Mutations in a minibinder designed against an integrase family protein from Nostocales

The target was an integrase family protein from Nostocales.

Target sequence: MQLRLLKIQYFYQIEDEAWRWVYGMLATYGLRNHEVFRLDFGAIARGDYIVNVGENSKTGARRVWPCYPEWFSQFNLQEVTLPKVNLDRPNADIGHAVTLWFHRHIPFQPYDLRHCWAVRTLEFGLDVSLAAQQMGHSAQIHTELYHHWINERHHQRAFELMMHRSERPTPPVVLGYSKDVKSVD

Starting binder sequence: MDKLEKFFEEQAEELKEFGISEEEAKEFFKYFVKKYGDKFDEENLEEFKYNMMDALEDWLEEYR

Backbone model:
């Protein structure tokens, strides 16, 4: 968990504005490497912090919510700034361009930011099926990749979230409770 | 032992963390080599190492 917080400080060490923007998008939304180039940039530029992955991505169109919406402004993500990457190439080649840049400048792989996003959803108590849909893969694959990160803290947090729901069900009322409870009804 | 064989043995150990057995890892590595075709060799192992988890996610979706 502490290592994931340390990864965000790398954003501020990136001097290239375009690659800094790419880093911020991967960190904030957990996108696949190529998906950062397959977004509705117009919506982002208008300030929509819920990003739209386009149909020209590997898994097709979907929406992704940030677990920390504050990062949209903190990382200045509204100012869309793309590195020079040939977007006419296949998605795998575009994704590899991100991999190569990370290899040269960052001491971890880009997928680690996507992994951090998935773990972050556990901390927030987001339903597994919703998290999987936002990541663009099946709930089965999501569980296989991330179930080992579930621990006692996640169970406790889910319980606490349920206790704070409005109109939480309460125990049945036992009318006429006494030694004759059975005879009442 | 050649560099590719050693590289894949190291990756197989890392993949165990995600519940991938050695036998599954061997099948996945065949997919990985096929996916990257003639772009992957002993001279660029480090460049392609960072594609491993992205490719694994794809393989699991298509072949699990």
């Amino acid at each position: 968990m502490q290592l994931r917080l340390l990864k965000i400080q790398y954003f501020y060490q990136i001097e290239d504005e375009a690659w800094r923007w790419v880093y911020g998008m991967l960190a904030t939304y957990g996108l696949r490497n190529h998906e950062v180039f397959r977004l509705d940039f117009g919506a982002i530029a208008r300030g929509d912090y819920i990003v739209n992955v386009g149909e020209n991505s590997k898994t097709g169109a979907r929406r992704v919510w940030p677990c920390y919406p504050e990062w949209f402004s903190q990382f200045n993500l509204q100012e869309v700034t793309l590195p020079k990457v040939n977007l006419d190439r296949p998605n795998a080649d575009i994704g590899h361009a991100v991999t190569l840049w990370f290899h040269r400048h960052i001491p971890f792989q880009p997928y680690d930011l996507r992994h951090c996003w998935a773990v972050r959803t556990l901390e927030f108590g987001l339903d597994v099926s919703l998290a999987a849909q936002q990541m663009g893969h099946s709930a089965q694959i999501h569980t296989e990749l991330y179930h080992h990160w579930i621990n006692e803290r996640h169970h406790q947090r889910a319980f606490e979230l349920m206790m704070h729901r409005s109109e939480r069900p309460t125990p049945p009322v036992v009318l006429g409770y006494s030694k004759d409870v059975k005879s009442v009804d | 032992m050649d560099k590719l064989e050693k590289f894949f043995e190291e990756q197989a150990e890392e993949l165990k963390e995600f519940g991938i057995s050695e036998e599954e890892a061997k099948e996945f590595f065949k997919y990985f080599v096929k996916k990257y075709g003639d772009k992957f060799d002993e001279e660029n192992l480090e460049e392609f190492k960072y594609n491993m988890m992205d490719a694994l996610e794809d393989w699991l979706e298509e072949y699990r």

All structures were computed rather than measured, as was every judgment that binding rose, fell or held.

Round 1 tested Glu57Ala in the binder's third helix. Glu57 formed salt bridges with target Arg32 and Arg114, hydrogen-bonded to Tyr111 and His137, and packed against Leu145. Judged against the starting design, the mutation conferred greatly diminished predicted binding. No reliable pose emerged, probably because alanine can neither pair with arginines nor accept side-chain hydrogen bonds.

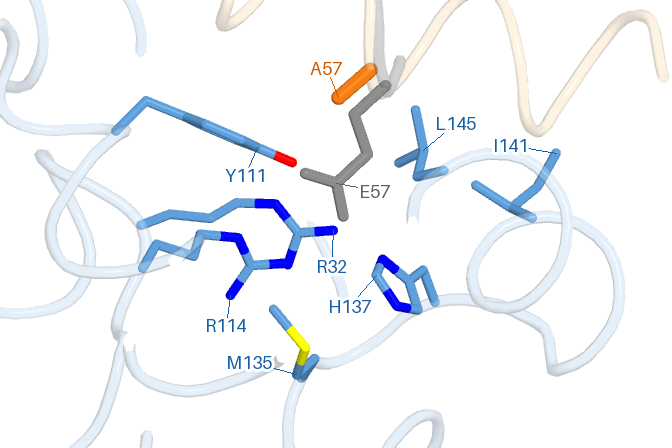
Glu57Ala overlaid on the earlier pose, with the old side chain gray, the new one orange, and target residues including Arg32 and Arg114 blue. Each close-up shows one of several predicted models, with close polar atoms joined by dashes; the text counts only contacts that most of the models share.

Round 2 combined Glu46Asp + Glu57Asp, shortening the same glutamate and another that grazed target His103. Under this pair, predicted affinity dropped sharply, and placement was uncertain. Aspartate keeps the charge but may not reach the arginines, although Glu46Asp could have contributed.

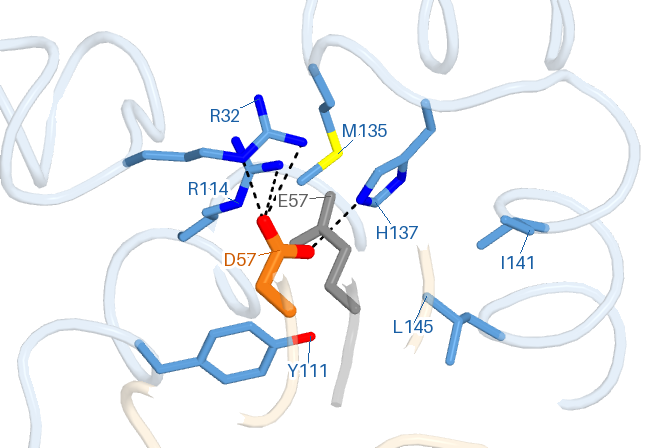
Glu57Asp near target Arg32, Tyr111 and Arg114.

Round 3 tested Glu57Ile + Glu61Gln. Binder Glu61 hydrogen-bonded to target Ser138 and lay against Ile141. The modelled complex was much looser than the incumbent's, with no settled pose. Both mutations removed negative charge, and isoleucine seemed ill suited to the polar surroundings of position 57.

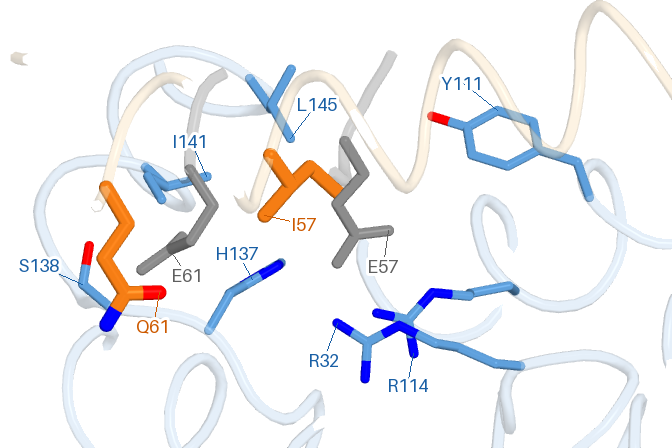
Glu57Ile + Glu61Gln overlaid on the earlier pose, near target Arg32, Arg114 and Ser138.

Round 4 introduced Tyr50Phe + Asp54Glu. Binder Tyr50 packed against target Thr99, Phe102, His103, Phe108, Gln109 and Pro110, while Asp54 only brushed Arg32 and Tyr111. Carrying both, the binder formed a stronger predicted interaction and became the incumbent. Phe50 retained much of the packing, and Glu54 now rested on target Tyr111. The hydroxyl appeared dispensable and the longer acid may have reached better, but neither mutation was tested alone.

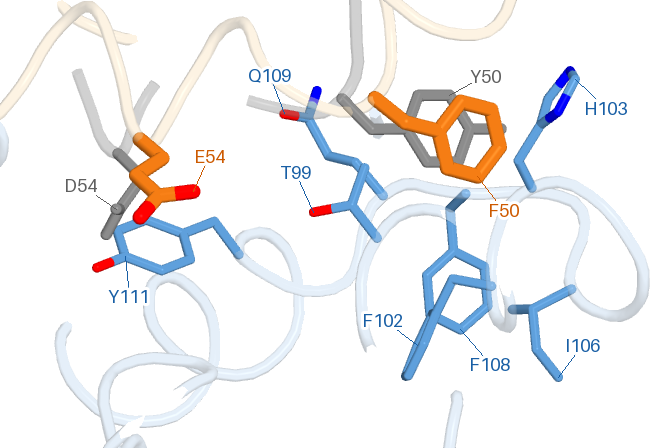
Tyr50Phe + Asp54Glu with target Phe102, His103, Phe108 and Tyr111.

Round 5 tested Phe18Ile + Glu54Leu. Phe18, in the binder's first helix, packed against target His115 and His148, and Glu54 against Tyr111. The predicted effect on affinity was strongly detrimental, leaving no dependable pose. Leucine may have been a poor substitute for an acid near target Arg32, though the loss of the Phe18 ring could also have mattered.

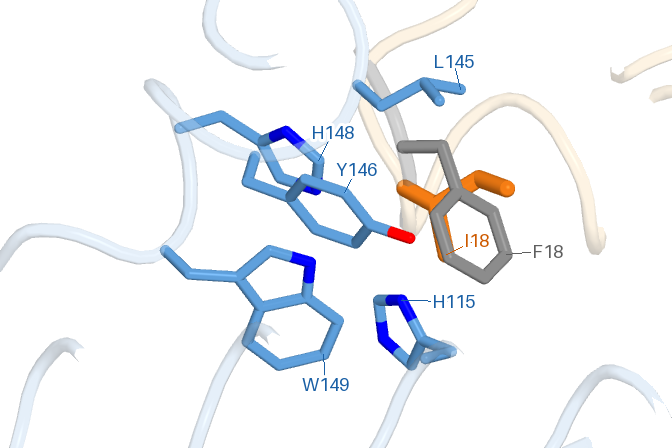
Phe18Ile overlaid on the earlier pose, near target His115 and His148.

Round 6 paired Glu47Gln + Glu61Arg. Binder Glu47 touched target Leu100, and Glu61 then formed salt bridges with Arg32 and Lys58. Predicted binding worsened greatly, and the binder could not be placed reliably. Arginine facing those positive side chains plausibly turned attraction into repulsion.

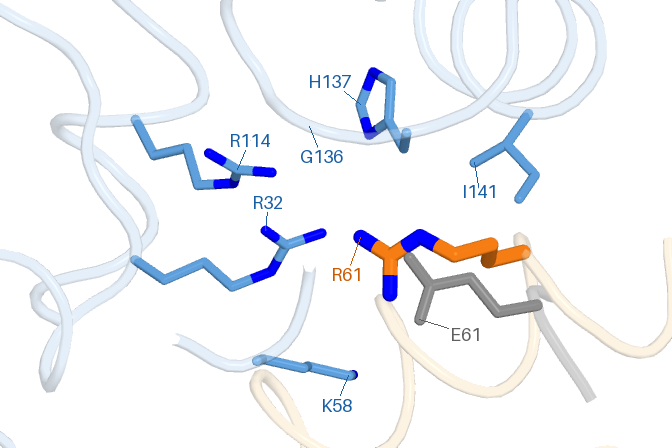
Glu61Arg overlaid on the earlier pose, near target Arg32 and Lys58.

Round 7 tested Asn51Asp, at a third-helix residue that lightly touched target His96, Thr99 and Gln109 in the incumbent. Judged against that design, it conferred greatly improved predicted binding and was kept. Asp51 packed against and hydrogen-bonded to target His96 and Thr99, while binder Phe48 regained contact with His96, and Phe50 with Thr99 and Pro110. The carboxylate, a stronger hydrogen-bond acceptor than the amide, probably seated this part of the helix more firmly.

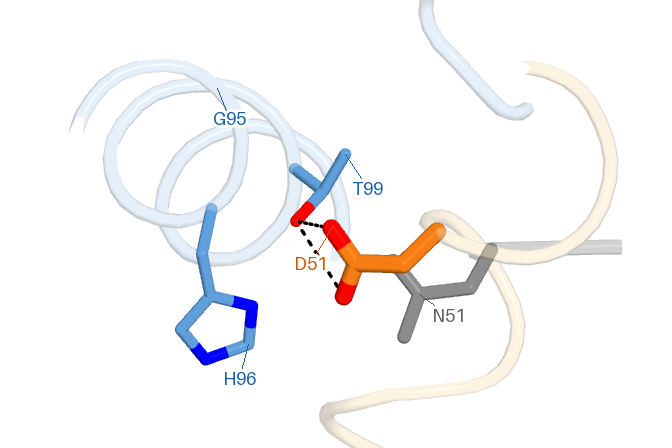
Asn51Asp with target Gly95, His96 and Thr99.

Round 8 combined Phe50Leu + Glu57Ser, replacing the ring beside target Phe102 and the acid paired with target Arg32 and Arg114. Under these mutations, computed affinity fell steeply, and no clear pose remained. Losing the salt bridges might have sufficed, so the cost of leucine was unresolved.

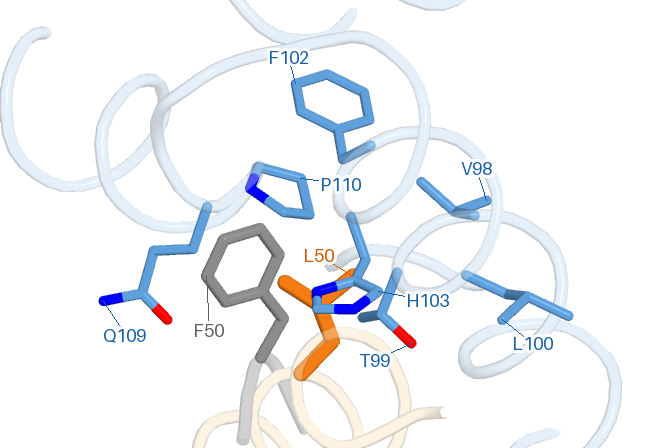
Phe50Leu overlaid on the earlier pose, near target Phe102, His103 and Pro110.

Round 9 introduced Phe18Thr + Asp58Glu. Binder Phe18 lay against target His115, Leu145 and His148, and binder Asp58 against target Lys58. The resulting complex was predicted to be tighter, and this variant became the incumbent. Thr18 merely grazed target Glu144, while Glu58 still packed against the lysine. The contacts did not explain the gain, but the ring at position 18 appeared unnecessary.

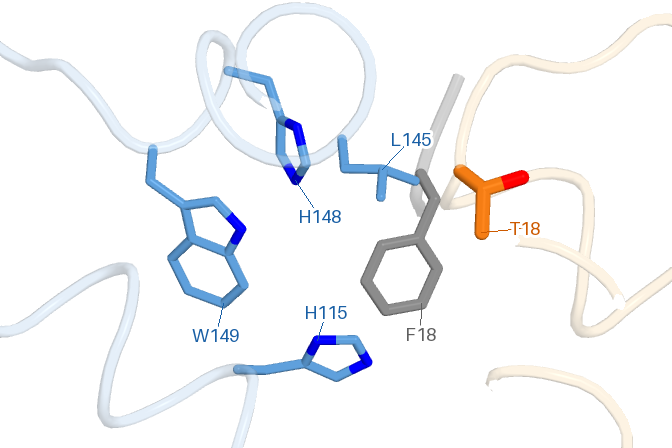
Phe18Thr near target His115, Leu145 and His148.

Round 10 tested Glu9Lys + Glu43Lys, in the binder's first helix and a loop, where neither residue touched the target consistently. Carrying both, the binder roughly matched the incumbent's predicted interaction and was not retained. The lysines also made no lasting contact, which probably explained the tolerance of charge reversal.

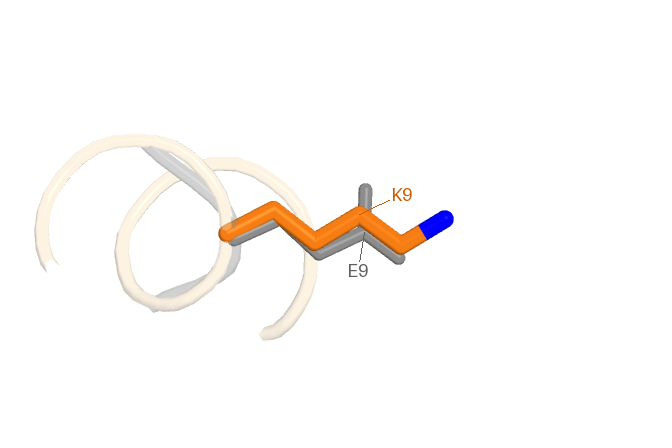
Glu9Lys, with no target residue close enough to be drawn.

Round 11 tested Phe48Tyr, at a binder ring resting on target His96. Essentially no effect on affinity was predicted, and the incumbent stayed. Tyr48 packed against the same histidine, suggesting that its hydroxyl added little.

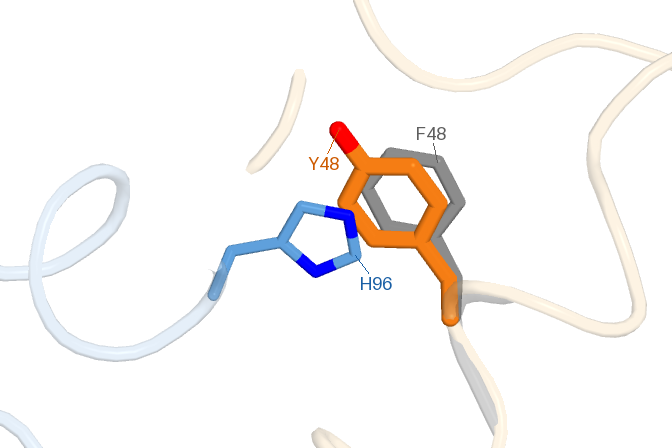
Phe48Tyr beside target His96.

Round 12 paired Phe50Met + Glu58Arg. Binder Phe50 covered the target patch around Phe102, and Glu58 touched target Lys58. Predicted binding worsened markedly, without a reliable pose. Methionine lacks a flat packing face and arginine could repel the lysine, so either may have been responsible.

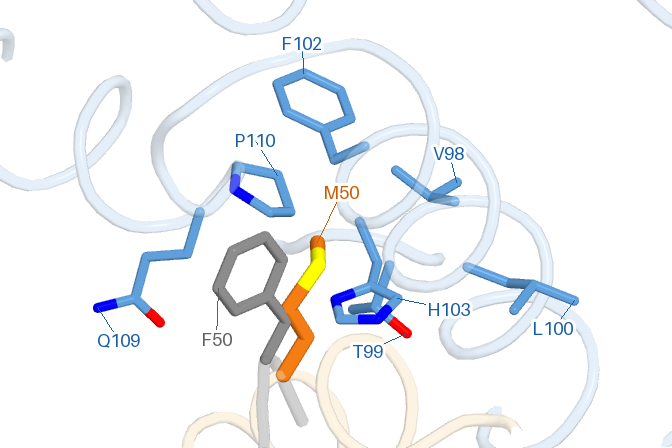
Phe50Met overlaid on the earlier pose, near target Phe102, His103 and Pro110.

Round 13 tested Glu54His + Glu58Gln. Binder Glu54 by then packed against target Arg32 and Tyr111 and hydrogen-bonded to Asn33 and His34, while Glu58 met target Lys58. Judged against the incumbent, the pair conferred greatly diminished predicted binding, with placement uncertain. Removing both acids likely spoiled the match to this basic surface.

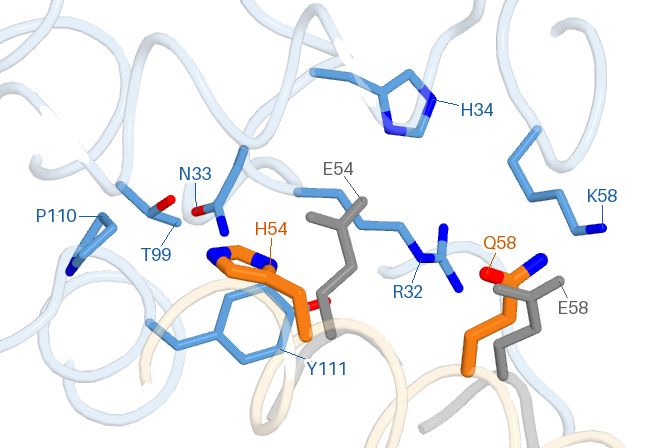
Glu54His + Glu58Gln overlaid on the earlier pose, near target Arg32, Asn33, His34 and Lys58.

Round 14 combined Glu9Lys + Phe48Tyr, the first away from the interface and the second against target His96. Under this combination, predicted affinity held about steady, and the incumbent remained. Lys9 stayed clear of the target and Tyr48 kept the histidine contact, much as before.

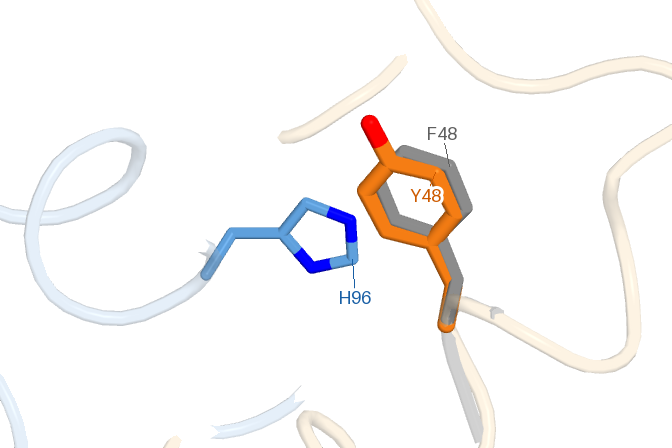
Phe48Tyr next to target His96.

Round 15 tested Thr18Tyr, where the binder's threonine just reached target Glu144. The complex was predicted to be looser than the incumbent's. Tyr18 packed against target Leu145, but binder Tyr36 lost contact with target Ala92. The bulky ring may have shifted the binder, gaining one contact at the expense of the overall fit.

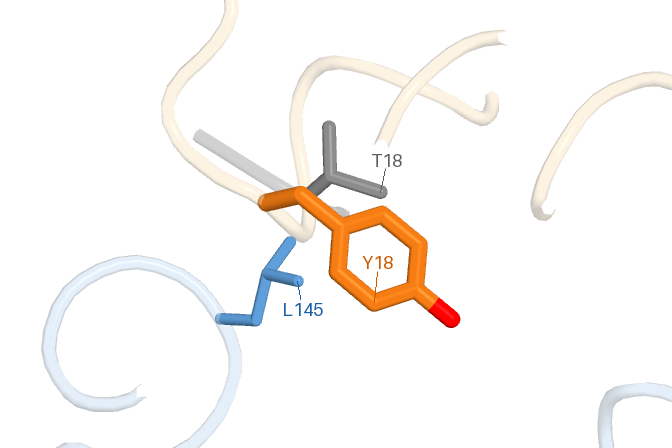
Thr18Tyr beside target Leu145.

Round 16 paired Glu22Pro + Phe48Tyr. Glu22, in the binder's second helix, had no persistent target contact, and Phe48 lay on target His96. Carrying both, the binder formed a modelled interaction about equal to the incumbent's and was not adopted. Pro22 remained off the interface and Tyr48 preserved the packing, which probably accounted for the neutral result.

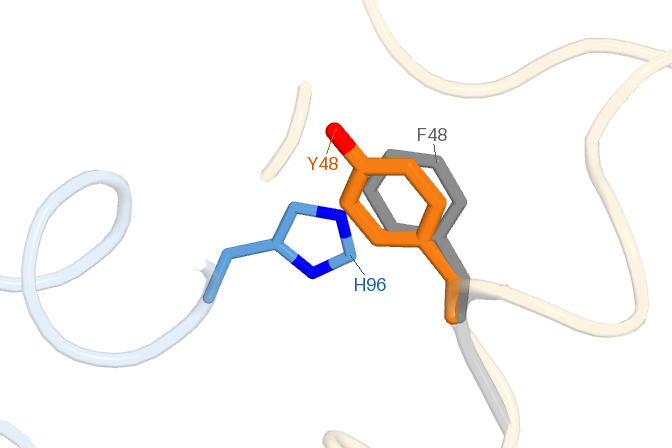
Phe48Tyr with target His96.

Round 17 tested Lys35Val + Asp51His. Binder Lys35 skimmed target Ala92, and Asp51 hydrogen-bonded to target His96 and Thr99. The expected effect on affinity was severely detrimental, and no trustworthy pose was found. Replacing the compact carboxylate with a bulkier ring was the likelier cause, although it was not isolated.

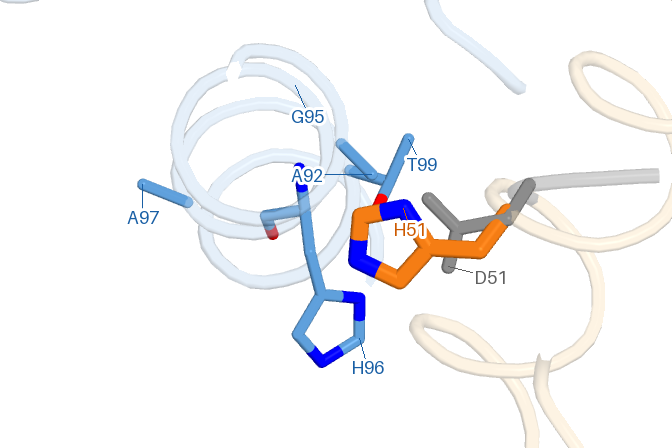
Asp51His overlaid on the earlier pose, near target His96 and Thr99.

Round 18 tested Tyr31Trp, at a second-helix binder residue with no steady target contact. Predicted binding worsened greatly. Trp31 made no steady contact either, and binder Tyr36 lost its packing on target Ala92. Direct contacts offered little explanation, but the larger ring may have disturbed the binder's own helix packing.

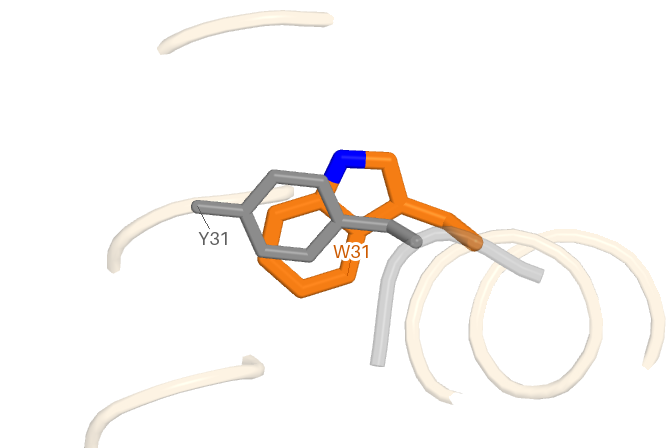
Tyr31Trp, with no target residue near enough to be drawn.

The best design was the round 9 incumbent, carrying Phe18Thr + Tyr50Phe + Asn51Asp + Asp54Glu + Asp58Glu. It had a confidently modelled interface and was predicted to bind far better than the starting design.

Final binder sequence: MDKLEKFFEEQAEELKETGISEEEAKEFFKYFVKKYGDKFDEENLEEFKFDMMEALEEWLEEYR

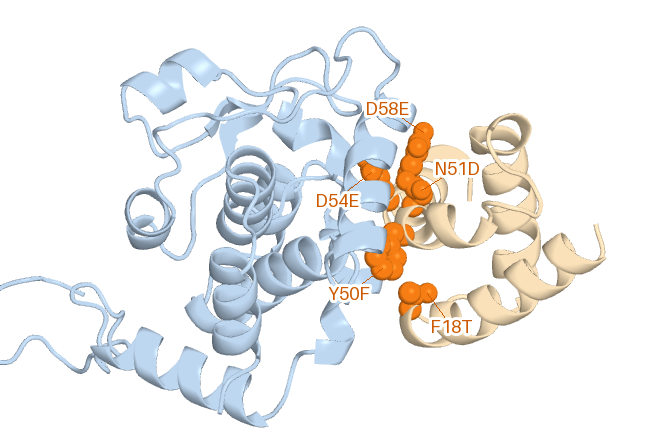
The final complex, with the target pale blue, the binder pale orange, and side chains that differ from the start as orange spheres.

The predictions favored an acidic face on the binder's third helix. The best-supported positions, each tested by a single mutation, were Glu57, paired with target Arg32 and Arg114, and Asp51, hydrogen-bonded to target His96 and Thr99. Evidence from paired mutations also favored glutamates at binder position 54, facing target Asn33 and His34, at 58, facing target Lys58, and at 61, facing target Ser138. Alongside these acids, the preferred designs had phenylalanine at 50, against the target patch around Phe102, either phenylalanine or tyrosine at 48, and threonine rather than tyrosine at 18.

The predictions argued against shortening Glu57, neutralizing or reversing the interface acids, and enlarging Tyr31 to tryptophan. The mutations tried at binder positions 9, 22 and 43, away from the target, were tolerated but offered no predicted gain.